One leucine on a helix of the target, a DUF3861 domain-containing protein, has four side chains of the starting binder gathered against it. Nonpolar helical surface extends to one side of this leucine, and arginines, lysines and a few acidic residues line the edges. The binder is a helical minibinder of 90 residues.

Target sequence: MEKRAHQYKLTLEYLKDAKGEIQSAAPIELNFENHDDIFSIIERQKSKGLFDNLEQATEFAIGLKLFSEVMLKNRKDPLFEELAPAFGQFMKKLKAIPATDKE

Starting binder sequence: SGNDYLEILEDFKERIKKVKNKEVKEKLEKIVDKLTTMIEEDKVLRKDVEEIDKLFDELAEIGKDEKLVASIFFFYQIFIDDAKILDKNQ

In silico complex, binder last:
Amino acid sequence: MEKRAHQYKLTLEYLKDAKGEIQSAAPIELNFENHDDIFSIIERQKSKGLFDNLEQATEFAIGLKLFSEVMLKNRKDPLFEELAPAFGQFMKKLKAIPATDKE
Amino acid sequence: SGNDYLEILEDFKERIKKVKNKEVKEKLEKIVDKLTTMIEEDKVLRKDVEEIDKLFDELAEIGKDEKLVASIFFFYQIFIDDAKILDKNQ
């Protein structure tokens, strides 16, 4: 039986520009699939203590899964193929970082 | 099919057929076959993960077909990232 992909919606709202001016553009909404449970990955990244800010761990986890999926689907493009060795090693090293107990 | 991973693994199998070095070819075939079985059965055993890790270490020591080896290694790292690794039953 074939494993179903997890389905997500990401909403990006542009709040203020670099000068602090409030923006009212319509939000960007992105529907996407991922093989992984990204919510579990977010919690795992938070537990590693790699970042002082838990919001940064969330940013990192989401960015990582979005980027890595695009890399995998475009793996034959020279741009992404050239990056794959380094990114694979990065993923391996990241996985090896142990969780830190919060207690 | 709706499972991109199996399509990617089939592409790897075709590329492996063109590998000239017999030892590299056999090791890559074993890796891809194990990954295919893991996906089809939705089960990842620690012993198989350890064997795949060893095969990649051996391939790195041989140092041939590096682009293909790196591509399969990258796929493996993405696949295993959130896998639930089980100890062998019985």

All structures here are predicted, and each judgment of binding is computed from the modelled interface rather than measured. The leucine is target Leu72, met by Tyr5 and Ile8 from the binder's first helix and by Phe74 and Phe75 from its fourth. Each mutant carries one change to the binder and is compared with the reference, the best design so far.

Asp11Pro, in the first helix, is expected to be a far weaker binder than the starting design. Asp11 forms salt bridges with target Arg75 and Lys76, whereas the mutant cannot be placed reliably on the target. Proline removes the charge and also lacks the backbone NH that a helix uses for hydrogen bonding, so either loss could be responsible.

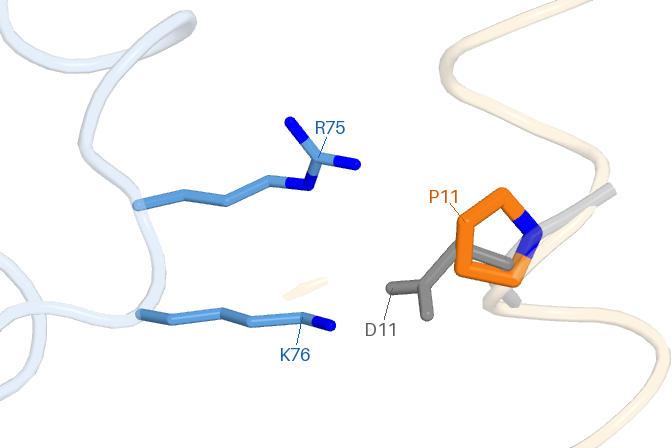
Asp11Pro beside target Arg75 and Lys76, with the old side chain in gray, the new one in orange and target residues in blue. The close-ups each come from a single predicted structure, whose polar contacts are dashed; the description keeps to bonds found in a majority of the models.

Asp82Trp, in the loop after the fourth helix, leaves predicted binding about the same. The aspartate has a salt bridge to target Arg44 and a hydrogen bond to the backbone of Asp37, but lies near the like charge of Asp36. Tryptophan instead rests against target Ile41, Arg44, Gln45 and Lys48, and binder Asp81 also loses its bridge to Arg44. Packing seems to replace polar contacts at roughly equal value, and the starting design remains the reference.

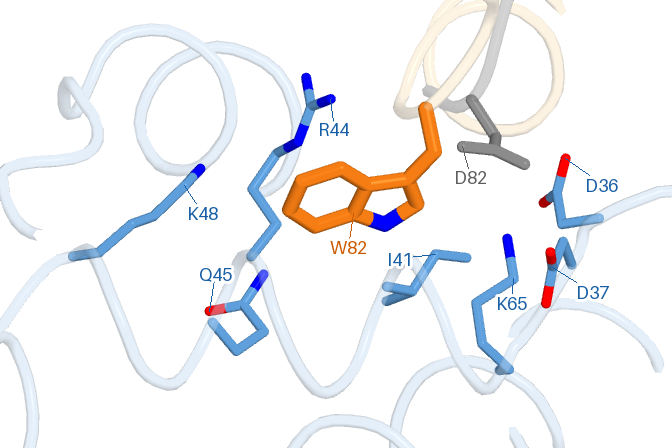
Asp82Trp among target Asp36, Asp37, Ile41, Arg44, Gln45 and Lys48.

With Ile39Glu, in the second helix, the design is expected to be a stronger binder. Isoleucine has no lasting contact with the target. Glutamate makes a salt bridge and a backbone hydrogen bond with target Arg4, and both touches and hydrogen-bonds to His35. The binder's first three residues also gain hydrogen bonds, although its Tyr5 slips off target Leu72. The likely benefit is that an idle position now has complementary polar partners. This mutant becomes the reference.

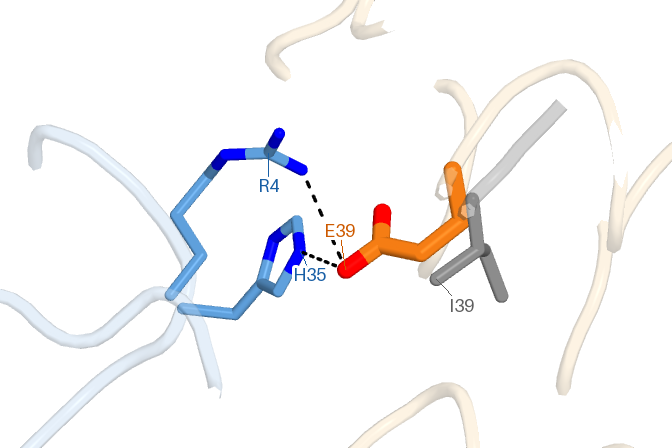
Ile39Glu with target Arg4 and His35.

Asp81Glu, at the end of the fourth helix, is expected to bind about as well as the reference and is not kept. Both acids form a salt bridge with target Lys65 and a backbone hydrogen bond with Arg44, and both sit near the negative Asp36. The longer chain reaches target Ile41, while some hydrogen bonds elsewhere disappear. The mixture of attraction and repulsion appears little altered.

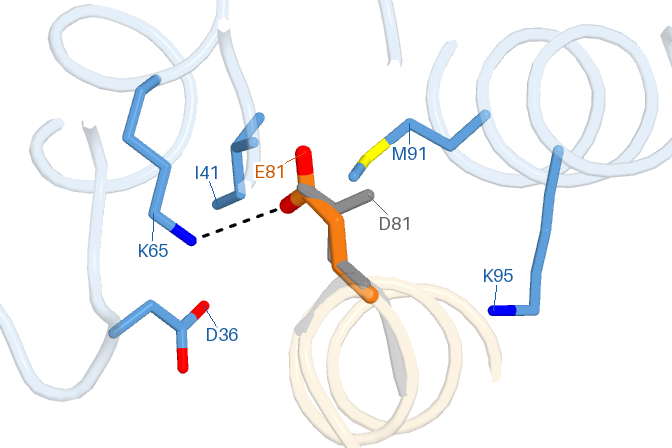
Asp81Glu near target Asp36, Ile41 and Lys65.

Glu40Arg reverses a charge in the second helix, with no appreciable effect on expected binding. Glutamate touches target Met1, and arginine finds no regular partner. Binder Gly2 meanwhile moves its backbone hydrogen bond from target Lys73 to Lys3. Contact with the very tip of the target chain is probably worth little, and Glu40 stays.

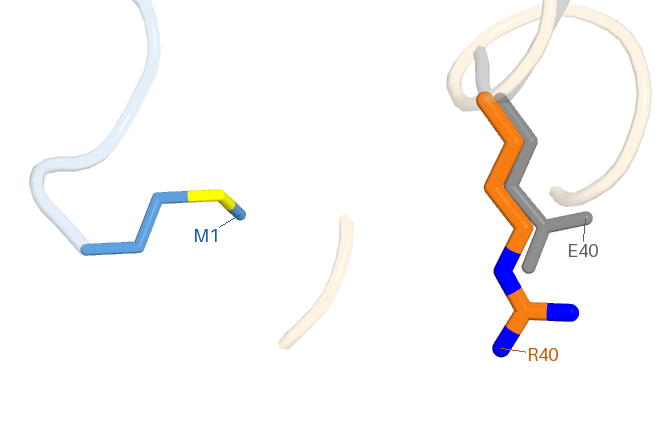
Glu40Arg and target Met1.

Phe74Met, in the fourth helix, is expected to be a far stronger binder. Phenylalanine lies against target Met71, Leu72, Ala84 and Phe87, and methionine keeps all of these except Leu72. Around it, binder Tyr5 regains target Leu72 and binder Ile78 reaches Phe87, though backbone hydrogen bonds to target Lys73 and Lys95 are lost. A plausible reading is that a slim, flexible side chain fits this nonpolar patch better than a rigid ring and lets other residues settle closer. The reference now carries Glu39 and Met74.

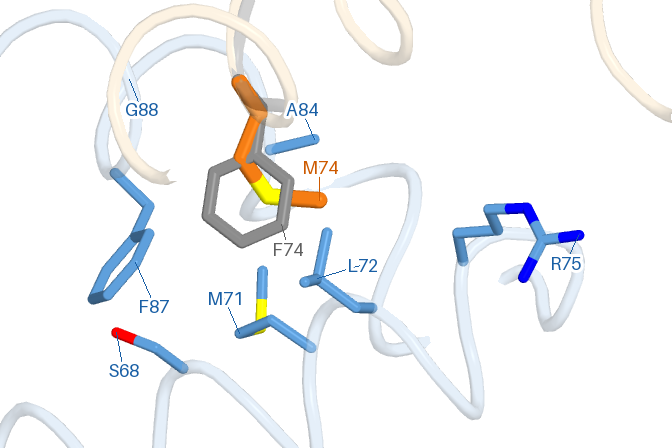
Phe74Met against target Met71, Leu72, Ala84 and Phe87.

A weaker binder is expected from Ile8Asp, in the first helix. Isoleucine covers target Leu72 and Arg75. Aspartate stays against Arg75 and forms a salt bridge with it, but gives up Leu72, and binder Asn3 loses its hydrogen bonds to target Glu69. The new ion pair apparently fails to repay the lost nonpolar contact and the cost of bringing a charge near a leucine.

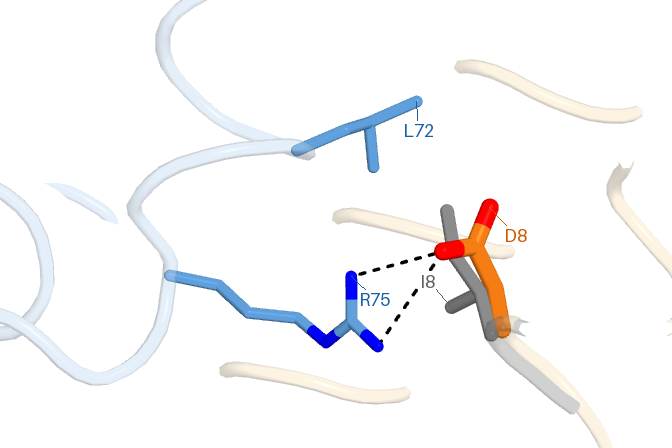
Ile8Asp with target Leu72 and Arg75.

Ser71Thr, in the fourth helix, is predicted to be neither stronger nor weaker. Serine only grazes target Arg75, while threonine, with its extra methyl group, rests against it. So small an addition seems to matter little, and the reference keeps serine.

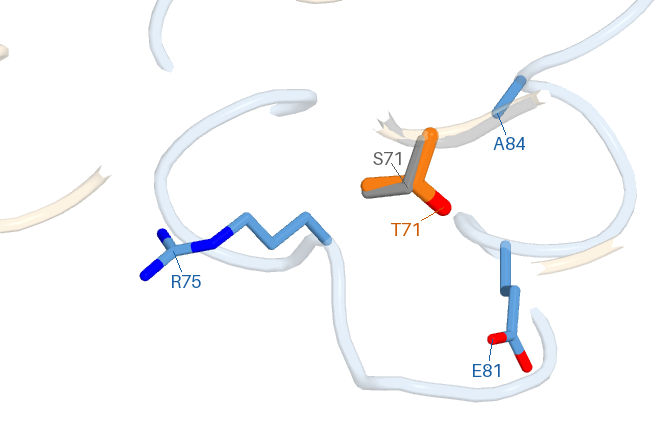
Ser71Thr near target Arg75, Glu81 and Ala84.

Asp4Tyr, in the binder's opening loop, also leaves expected binding about level. Aspartate touches target Lys3. Tyrosine lies against Glu33 and His35 and hydrogen-bonds to Glu69 and the backbone of His35. Its neighbours rearrange, however: binder Asn3 leaves target Glu69 for Glu2, and binder Ser1 loses its hydrogen bond to target Glu33. The loop seems to trade one set of contacts for another, and the change is not carried forward.

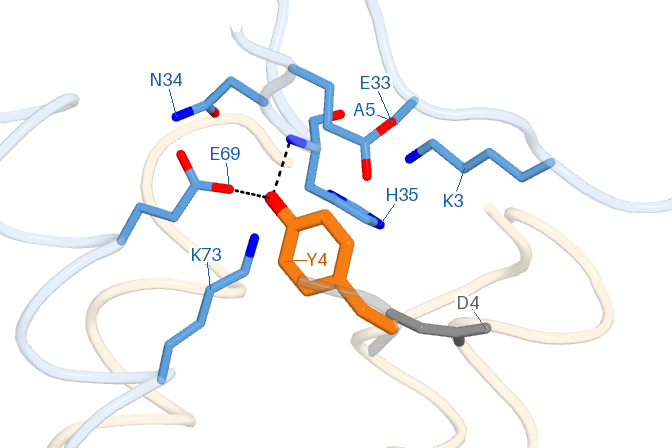
Asp4Tyr among target Lys3, Glu33, His35 and Glu69.

Asp81Ala trims the end of the fourth helix and is expected to be a comparable binder. Aspartate bridges to target Lys65 and touches Met91, close to the like charge of Asp36, whereas alanine only brushes Arg44, Met91 and Lys95. Binder Asp82 takes over the bridge to Lys65 while losing contacts with target Asp36 and Asp37. That handover, together with less repulsion, may explain why the acid is dispensable. The reference is unchanged.

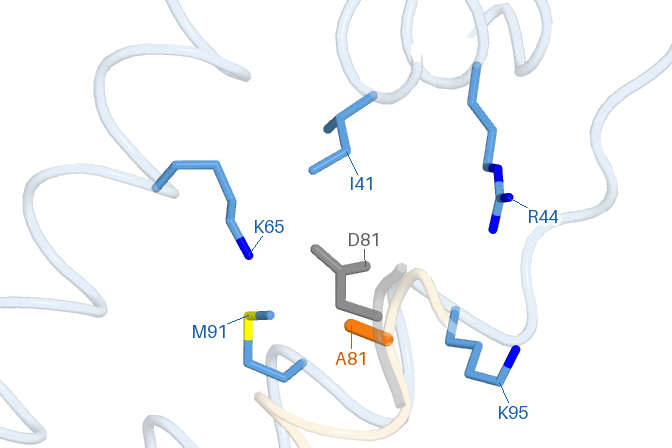
Asp81Ala near target Arg44, Lys65, Met91 and Lys95.

For Gln77Arg, in the fourth helix, the prediction is again similar binding. Either side chain lies across target Gly88 and Lys92, but arginine brings a positive charge near that lysine. Binder Asp81 gains a backbone hydrogen bond to target Lys95 and loses its bridge to Lys65. The preserved packing may count for more than the charge, and Gln77 is retained.

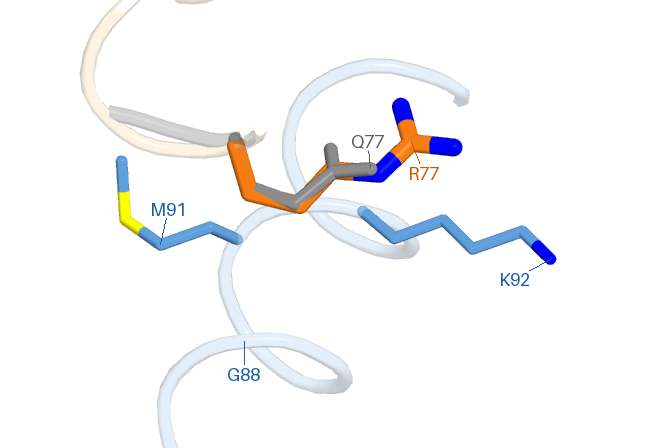
Gln77Arg with target Gly88, Met91 and Lys92.

Ile8Lys, in the first helix, is expected to be a far weaker binder. Where isoleucine lies on target Leu72 and Arg75, lysine yields no trustworthy model of the complex, so its contacts cannot be read. Both charged replacements suggest that this position needs a nonpolar side chain. Lysine may fare worse than aspartate because it would repel Arg75, with which the acid can pair.

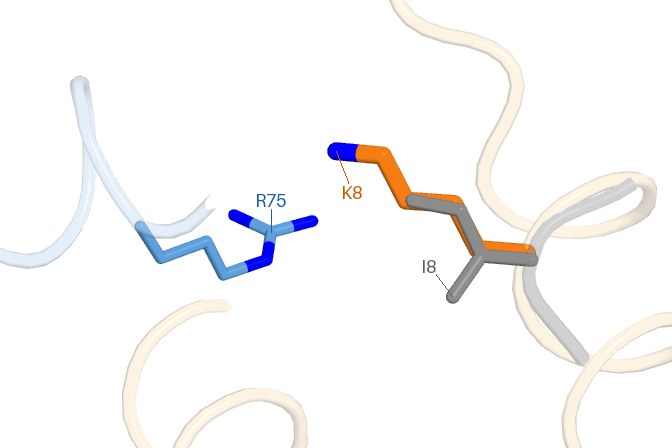
Ile8Lys near target Arg75, with the old binder laid onto the new pose.

Phe73Leu, in the fourth helix, gives a weaker predicted binder. The ring spans target Gly88 and Gln89, while leucine scarcely reaches Gln89. Glycine has no side chain and leaves a flat opening on a helix, which a broad aromatic ring probably covers better than a shorter, branched group.

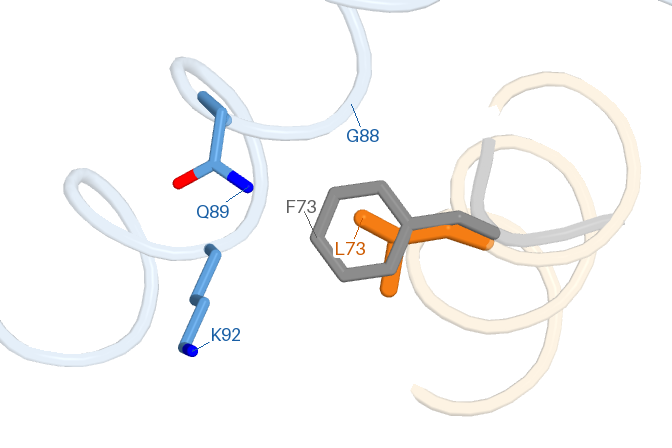
Phe73Leu opposite target Gly88, Gln89 and Lys92.

Tyr5Ile, at the start of the first helix, is likewise expected to bind more weakly. Tyrosine touches both His35 and Leu72 of the target, and isoleucine keeps only His35. Binder Ser1 and Asn3 also lose their hydrogen bonds to target Glu33 and Glu69, respectively. The ring's reach seems to link two parts of the site and may steady the binder's opening loop.

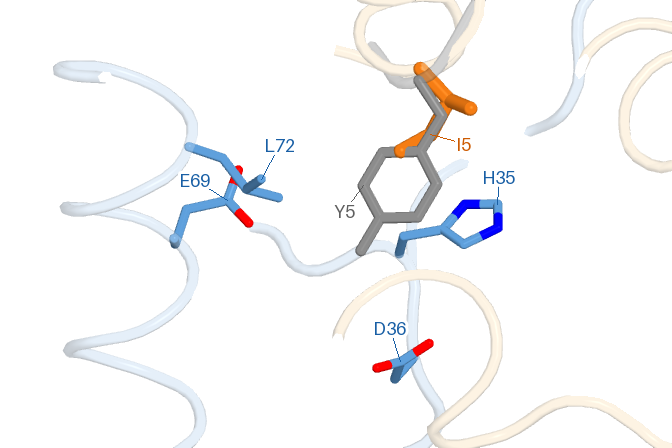
Tyr5Ile with target His35, Glu69 and Leu72.

Asp81Phe, at the end of the fourth helix, is expected to be a stronger binder. The aspartate's polar contacts with target Arg44 and Lys65 go, as does its closeness to Asp36, and the ring settles against Leu64, Met91, Leu94 and Lys95. Binder Asp82 also draws away from target Asp36. Since glutamate and alanine both make little difference here, removing the charge is unlikely to be enough, and the gain probably comes from filling a nonpolar recess. Phe81 joins Glu39 and Met74 in the reference.

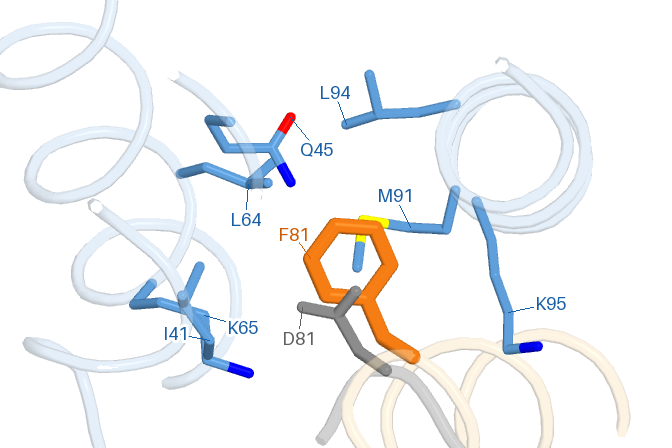
Asp81Phe among target Leu64, Met91, Leu94 and Lys95.

A far weaker binder is expected from Asp42Val, in the loop after the second helix. Aspartate lies against target Arg4 and forms a salt bridge with it, while the valine mutant has no dependable placement on the target. Valine cannot pair with arginine, and its branched side chain may also suit the loop's backbone poorly.

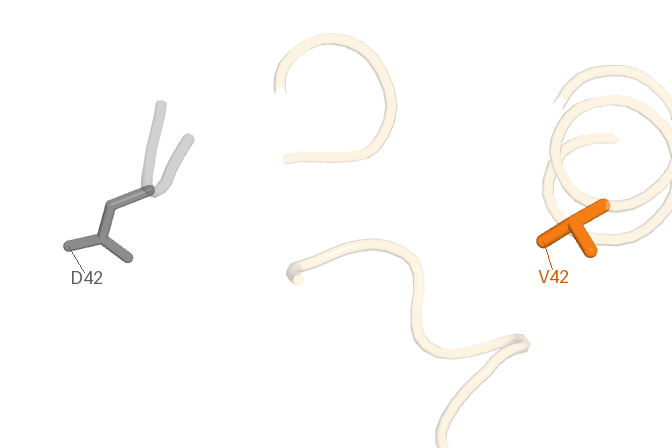
Asp42Val, with the old binder laid onto the new pose and no target residue close enough to be drawn.

Met74Phe restores the original ring in the fourth helix, now alongside Phe81, and is expected to be a weaker binder. Phenylalanine adds target Leu72 to the Met71, Ala84 and Phe87 that methionine touches, but binder Ile78 loses Phe87. The Ile78 contact thus accompanies methionine in both directions of the exchange, supporting the idea that the fit of the whole helix matters more than one residue's extra contact.

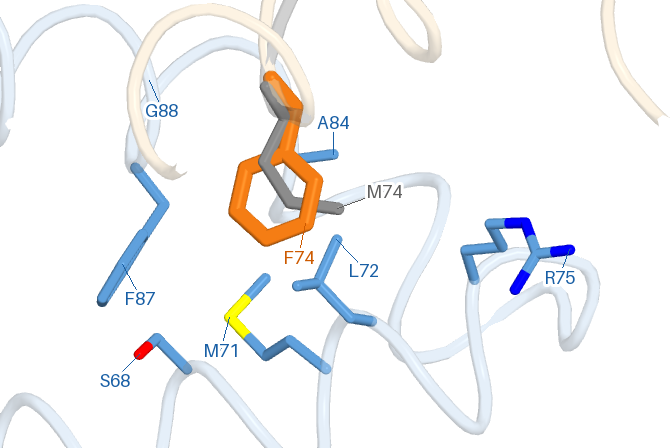
Met74Phe against target Met71, Leu72, Ala84 and Phe87.

The best design of the series combines Ile39Glu, Phe74Met and Asp81Phe. Its interface is modelled with confidence, and it is expected to be a far stronger binder than the starting design.

Final binder sequence: SGNDYLEILEDFKERIKKVKNKEVKEKLEKIVDKLTTMEEEDKVLRKDVEEIDKLFDELAEIGKDEKLVASIFMFYQIFIFDAKILDKNQ

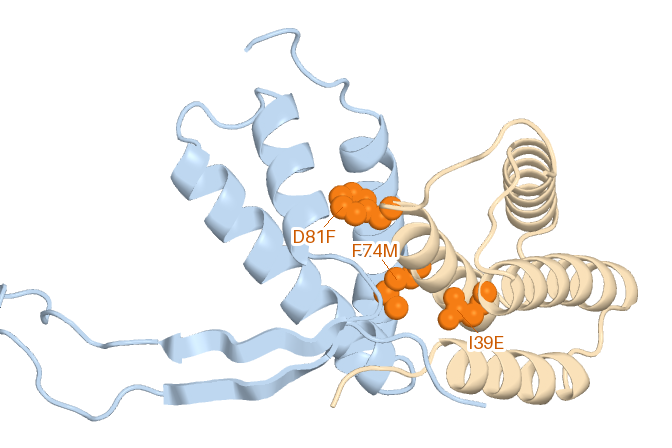
The final complex, with the target in pale blue, the binder in pale orange and the side chains that differ from the start as orange spheres.

For this target, the predictions favor a nonpolar face whose side chains are matched in shape to the surface. On the binder's fourth helix, that means an aromatic ring at 73 over target Gly88, a flexible methionine at 74 against Met71 and Phe87, and a large hydrophobic group at 81 reaching Leu64, Met91 and Leu94. On the first helix, tyrosine at 5 and a nonpolar residue at 8 cover target Leu72. Around this face, acids are favored opposite the target's basic residues: binder Asp11 for Arg75 and Lys76, and binder Glu39 and Asp42 for Arg4.

Binder positions 4, 40, 71, 77 and 82 tolerate the replacements tried, without predicted gain. The predictions argue against a charge at 8, proline at 11, valine in place of the acid at 42, smaller aliphatic groups in place of the rings at 5 and 73, and phenylalanine at 74.